# Designing a minibinder for YunG

The target is YunG: MTADFATPYVLYESLKSAWSSESSASWSTENPAKGQCSVTSLIVQDIFGGSILKTKTYGGTHFYNLIDGVRWDMTVSQFDRPIPFEDKPTTRDEAMADTSEPQYQALRYRLGI

The starting binder: ELRRIARQIRSLIKLFERLLKKADSPEGSKQTYVDMELTANEIAYLAVKAKKTTRREARRNGINLN

Here is the predicted structure of the unmutated complex.
């Protein structure tokens, strides 16, 4: 049965339980969102469309989403200090290069899509 | 559709108020504030949907909003 996510917040609630070590090697129970930004941004775009945005952080490039003019960073909890939201446009290909097909498919599987 | 969106926004405001109360208590945490921000984001997302739906309904009824 395929899961249905009516709004981005509904997806966010499911993501908190779906993130795993199979979607990011950095996953932990203390920081489930760690390393999940690119794979999450791909799935958000799959479901809701819109564009992927990026910003530089001290830990590298951080990916998040823009849907109908509203910024969505569902993995912001991974950071232990404020990050700059530069809102730079990027591509799906750049976000995919920051993860892998197996990690992307693992998250889709855990979300039931 | 407009009635459904309105009910959803009302429910999210109630959720936000509960989260705010939790944030003011010893049980408040970083996750509480992250959830508050994302709840506010959902309200904004639904407001955009309501705006688009309103324009569509106006056009259907012969009202031009430009």
């Amino acid at each position: 049965m395929t899961a249905d996510f009516a709004t981005p917040y509904v997806l966010y609630e499911s993501l908190k339980s779906a993130w795993s070590s199979e979607s990011s090697a950095s996953w932990s129970t203390e920081n489930p969102a760690k390393g999940q930004c690119s794979v999450t941004s791909l799935i958000v775009q799959d479901i809701f469309g819109g564009s992927i945005l990026k910003t530089k952080t001290y830990g590298g490039t951080h990916f998040y989403n823009l849907i109908d003019g509203v910024r969505w960073d569902m993995t912001v909890s991974q950071f232990d200090r404020p990050i700059p939201f530069e809102d730079k446009p990027t591509t799906r290909d750049e976000a995919m290069a920051d993860t892998s097909e197996p990690q992307y498919q693992a998250l889709r599987y855990r979300l039931g899509i | 559709e407009l009635r459904r969106i309105a009910r959803q926004i009302r429910s999210l405001i109630k959720l936000f108020e509960r989260l705010l109360k939790k944030a003011d208590s010893p049980e408040g945490s970083k996750q509480t504030y992250v959830d508050m921000e994302l709840t506010a984001n959902e309200i904004a997302y639904l407001a955009v949907k309501a705006k688009k739906t309103t324009r569509r309904e106006a056009r259907r009824n012969g009202i031009n909003l430009n």

All structures here are computed, so read every effect on binding as a prediction rather than a measurement.

## The second helix and the target's aromatic residues

What happens with glutamine in place of Asn41, on the binder's second helix?

Result: The variant ranks about the same, so the starting sequence remains the working design. Both amides hydrogen-bond to the backbone of target Arg71 and rest against target Trp72. Binder Val34 loses contact with target Val76, at no apparent cost.

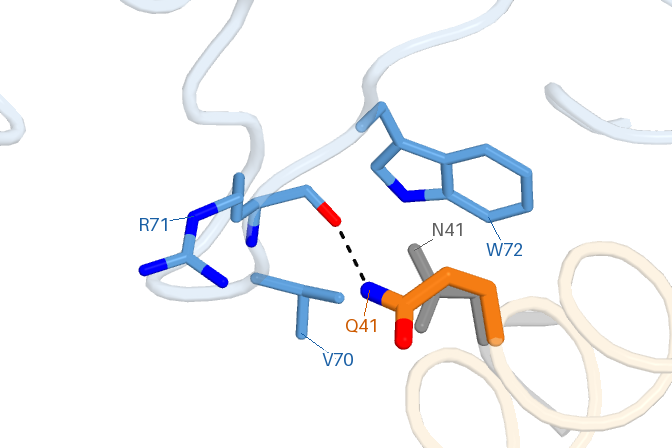
Glutamine (orange) in place of binder Asn41 (gray), with target Val70, Arg71 and Trp72 in blue. Here and below, any dashes link polar atoms that lie close in one sampled model; the description keeps to bonds found in a majority of the models.

How does the binder fare with tryptophan in place of Leu38?

Result: It ranks far worse, and leucine stays. Leu38 nestles among target Tyr9, Tyr12 and Trp72, whereas the tryptophan variant cannot be placed reliably on the target. A plausible reading is that these aromatic rings leave room for leucine but not for a bulky double ring.

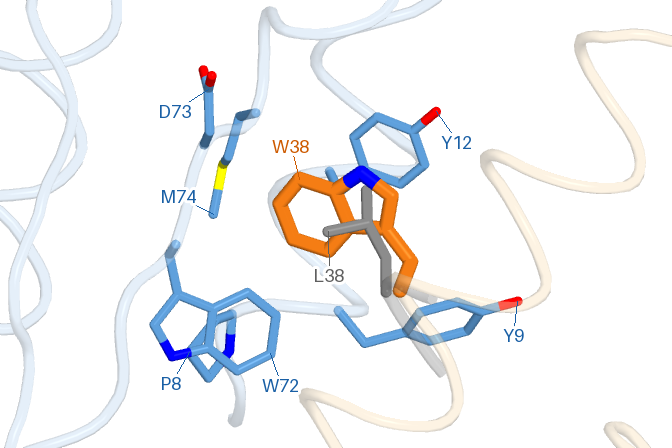
Tryptophan in place of binder Leu38, with target residues including Tyr9, Tyr12, Trp72 and Met74.

What does isoleucine in place of the binder's Asp35 do?

Result: The modelled interaction gets weaker, and the mutation is dropped. Aspartate makes a hydrogen bond with target Tyr12 and a salt bridge with target Lys16, though it also sits near the like-charged target Glu13. The isoleucine variant has no dependable bound arrangement. Losing the polar bonds probably costs more than removing the repulsion saves.

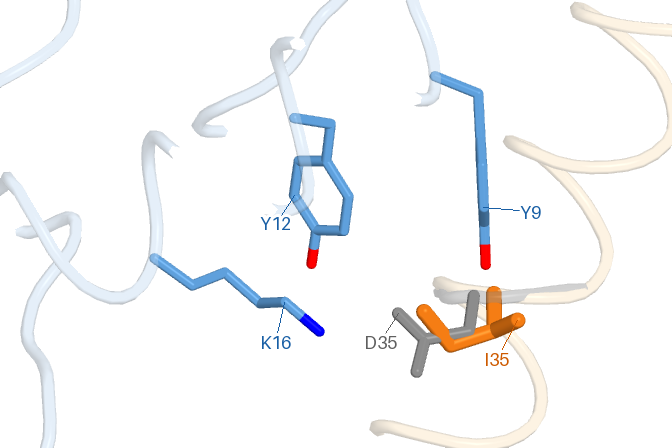
Isoleucine in place of binder Asp35, with target Tyr9, Tyr12 and Lys16.

What would you expect from glycine in place of the binder's Glu42?

Result: This variant ranks better and becomes the working design. Glutamate lies against target Thr7, Tyr9 and Trp72, hydrogen-bonding to Thr7 and the backbone of Tyr9, while glycine only grazes Tyr9 and Trp72. Elsewhere, binder Leu12 now meets target Tyr9 and binder Leu46 meets target Thr7, although binder Lys30 loses its packing and backbone hydrogen bond with target Ser77. Burying a charge in this largely nonpolar patch may cost more than its hydrogen bonds repay, and removing the side chain may let the leucines approach.

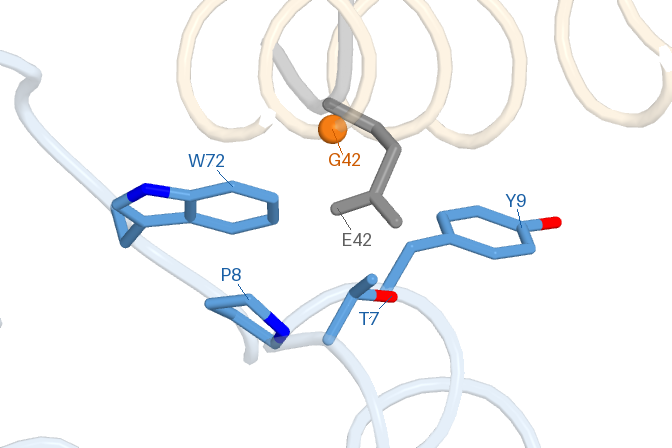
Glycine in place of binder Glu42, with target Thr7, Pro8, Tyr9 and Trp72.

## Outward along the second helix

How does arginine in place of the binder's Lys52 compare?

Result: The ranking is essentially unchanged, and lysine stays. Either side chain forms a salt bridge with Asp68 in a target loop, which suggests that this partner accepts a positive charge in either shape.

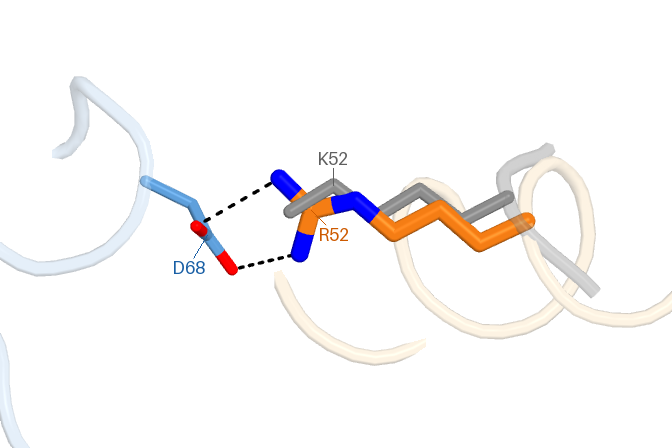
Arginine in place of binder Lys52, with target Asp68.

Toward the other end of the binder helix, what follows from threonine in place of Gln31?

Result: The variant is expected to be a weaker binder and is set aside. Glutamine hydrogen-bonds to Tyr12 on a target helix, but threonine makes no lasting contact with the target. Its hydroxyl could form such a bond in principle, so the likely problem is its shorter reach.

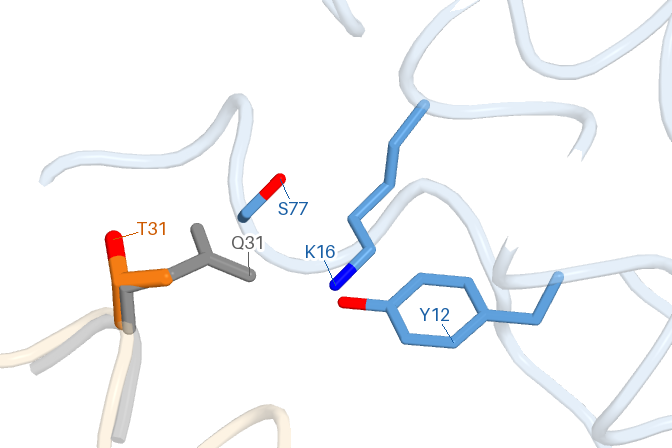
Threonine in place of binder Gln31, with target Tyr12, Lys16 and Ser77.

What is the effect of valine in place of the binder's Tyr45?

Result: The modelled interaction gets far weaker, so tyrosine is retained. In the working design, its ring lies against target Thr7, Pro8 and Ile67. With valine, the binder's position on the target becomes uncertain. Although hydrophobic, a short branched side chain probably cannot cover the same surface.

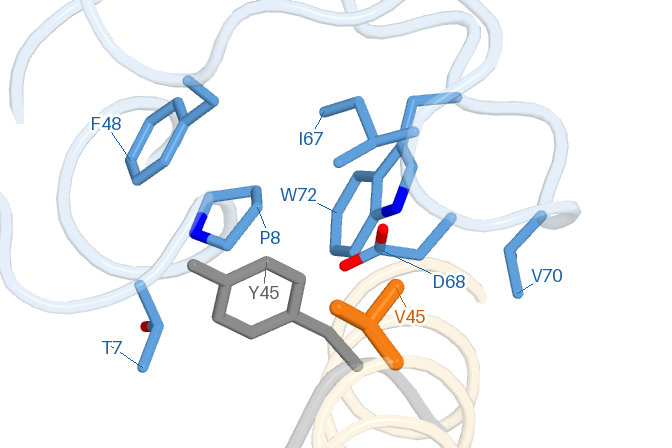
Valine in place of binder Tyr45, with target residues including Thr7, Pro8, Ile67 and Trp72.

How does phenylalanine in place of the binder's Asp35 turn out?

Result: It ranks far worse than the working design, which keeps aspartate. No trustworthy arrangement of the complex emerges. Like isoleucine, phenylalanine cannot reproduce the hydrogen bond to target Tyr12 or the salt bridge to target Lys16, and its ring may also crowd the site.

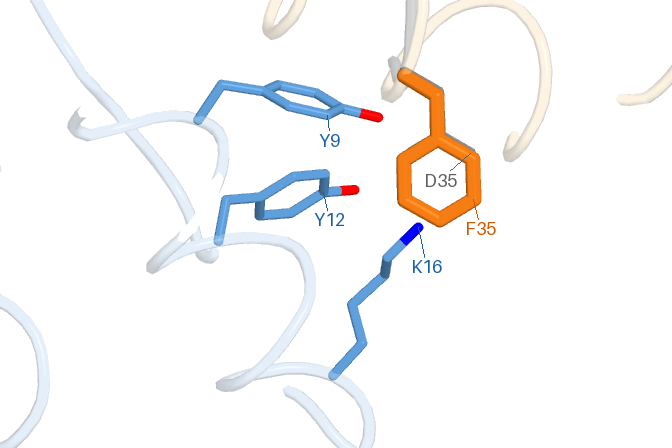
Phenylalanine in place of binder Asp35, overlaid on the earlier design's pose, with target Tyr9, Tyr12 and Lys16.

## The middle turns of the second helix

What comes of lysine in place of the binder's Ala44?

Result: The modelled interaction gets stronger, and Lys44 joins Gly42 in the working design. Alanine and lysine both merely brush target Val70, so the direct contact does not explain the gain. Next door, binder Tyr45 leaves target Thr7 and engages Val70 and Trp72 on a target strand, while binder Val34 loses target Val76 and binder Asn41 loses target Val70. The benefit may come from this reseating of the tyrosine ring.

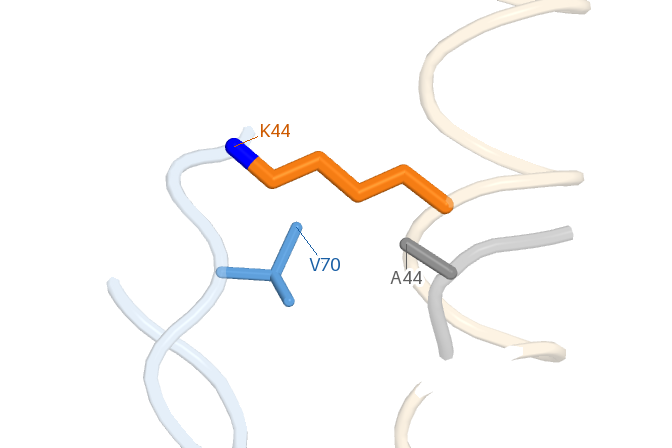
Lysine in place of binder Ala44, with target Val70.

Where does phenylalanine in place of the binder's Thr39 rank?

Result: It ranks far worse and is not carried forward. Threonine only skims target Tyr9, whereas phenylalanine presses against it, and binder Gln8 and Leu46 pick up contacts with target Thr7. However, binder Lys30 loses its hydrogen bond to the backbone of target Phe79, and binder Val34 parts from target Ser77. The ring may tip the binder away from that side of the site, so that the added contacts come at the expense of more useful ones.

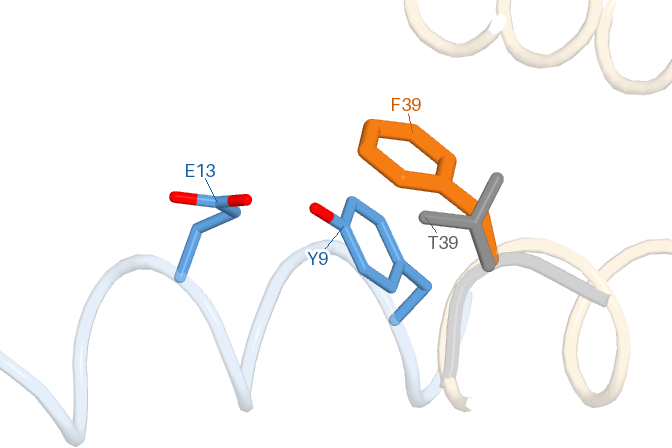
Phenylalanine in place of binder Thr39, with target Tyr9 and Glu13.

What happens with serine in place of the binder's Val34?

Result: A weaker binder is expected, and valine stays. Valine sits against target Ser77, while serine makes only glancing contact with target Tyr12 and Ser77. Binder Lys30 gains packing with target Ser77, and binder Leu38 with target Met74, but these do not compensate. The smaller, polar side chain probably fills this spot less well.

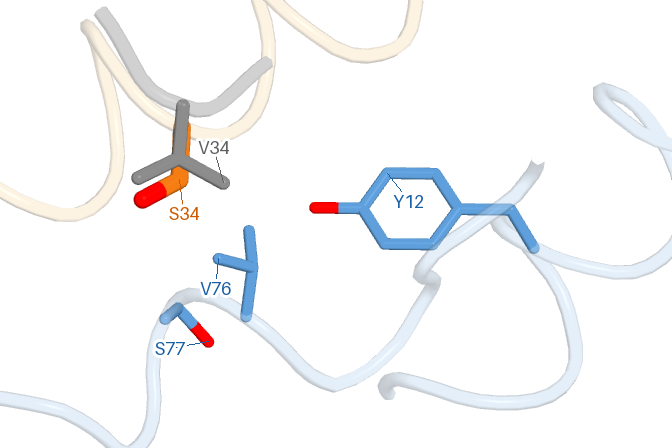
Serine in place of binder Val34, with target Tyr12, Val76 and Ser77.

What would you predict for phenylalanine in place of the binder's Tyr45?

Result: The modelled interaction holds about level, and the working design keeps tyrosine. Both rings contact target Pro8, Ile67, Val70 and Trp72. Taken with the valine variant, this suggests that the large ring matters here and the hydroxyl adds little.

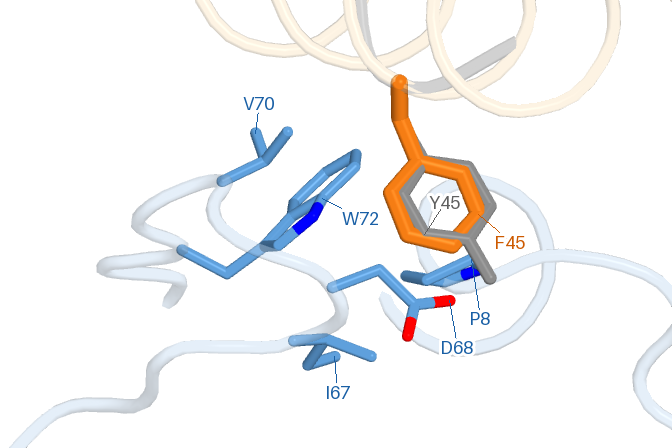
Phenylalanine in place of binder Tyr45, with target Pro8, Ile67, Asp68, Val70 and Trp72.

How does the binder respond to threonine in place of Asn41?

Result: It is expected to be a stronger binder, and Thr41 enters the working design. Threonine gives up the hydrogen bond to the backbone of target Arg71 but stays against target Trp72, and binder Leu38 gains contact with target Met74. Asparagine and glutamine both make that bond, yet it appears dispensable. A compact, less polar side chain may sit more comfortably beside the tryptophan ring.

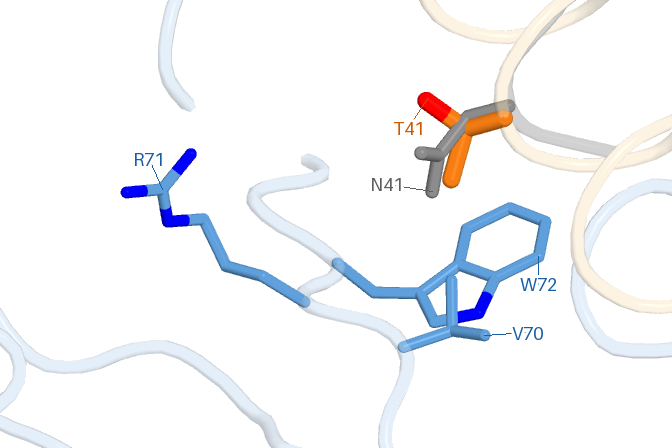
Threonine in place of binder Asn41, with target Val70, Arg71 and Trp72.

## Facing the target's helices

What does tryptophan in place of the binder's Asp35 bring?

Result: The variant ranks far worse, and aspartate remains. Its bonds to target Tyr12 and Lys16 give way to a complex whose geometry cannot be predicted with confidence. Isoleucine, phenylalanine and tryptophan all remove the charge and add nonpolar bulk, so the site seems to prefer a small acidic residue, although these variants do not separate size from charge.

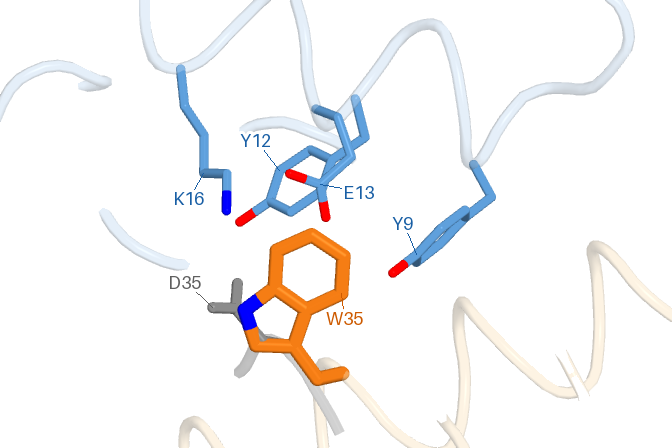
Tryptophan in place of binder Asp35, with target Tyr9, Tyr12, Glu13 and Lys16.

On the binder's first helix, how does isoleucine in place of Leu15 fare?

Result: The two rank about equally, so leucine is kept. Each leans on target Tyr9, although in the variant binder Leu38 loses its own contact with that ring. The position appears to tolerate either shape of a similarly sized hydrophobic side chain.

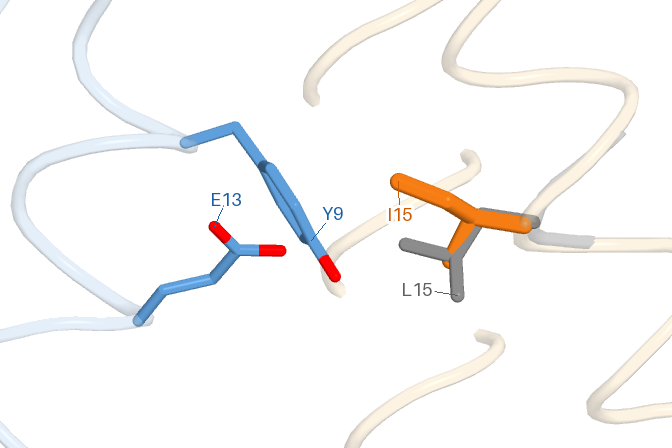
Isoleucine in place of binder Leu15, with target Tyr9 and Glu13.

What follows from glutamine in place of the binder's Val34?

Result: The modelled interaction gets much weaker, and the mutation is rejected. Glutamine rests against target Ser77 as valine does, so the contacts do not account for the drop. Since serine also ranks worse, a compact nonpolar side chain may suit this position better than a polar one, short or long.

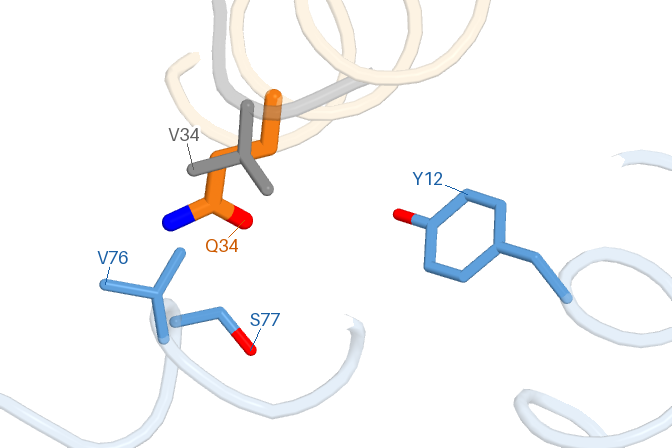
Glutamine in place of binder Val34, with target Tyr12, Val76 and Ser77.

## The interface as a whole

The best design overall has threonine in place of Asn41, glycine in place of Glu42 and lysine in place of Ala44. It ranks far better than the starting binder, and its interface is predicted with confidence.

Its sequence is: ELRRIARQIRSLIKLFERLLKKADSPEGSKQTYVDMELTATGIKYLAVKAKKTTRREARRNGINLN

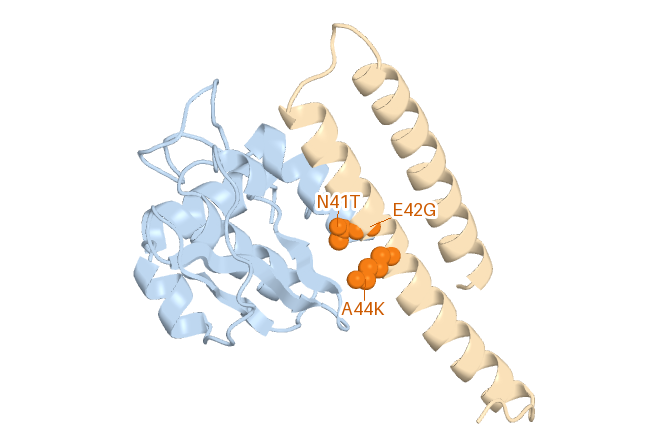
The whole final complex, with the target in pale blue, the binder in pale orange and the side chains that differ from the start as orange spheres.

The predictions favor a binder whose second helix presents a hydrophobic center with polar contacts on either side. Binder position 38 suits a leucine, which fits among target Tyr9, Tyr12, Trp72 and Met74. Position 45 suits an aromatic ring, tyrosine or phenylalanine, spanning target Pro8, Ile67, Val70 and Trp72. Binder Val34 supplies a compact nonpolar contact with target Ser77. From the first helix, Leu12 and Leu15 cover target Tyr9, with isoleucine serving about as well at 15.

On one side, the favored design keeps binder Asp35 paired with target Tyr12 and Lys16, binder Gln31 reaching target Tyr12, and binder Lys30 hydrogen-bonded to the backbone of target Ser77 and Phe79. On the other, lysine or arginine at binder position 52 pairs with target Asp68. Between them, the predictions prefer glycine to glutamate at binder position 42, threonine at 41 against target Trp72, and lysine at 44, which lies against target Val70 in the best design.

The predictions argue against large rings at binder positions 38 and 39, hydrophobic replacements at 35, polar ones at 34, and short branched side chains at 31 and 45. They also caution against judging a mutation by its own contacts alone: the favored residues at 41 and 42 give up hydrogen bonds, while the ring that adds packing at 39 ranks far worse.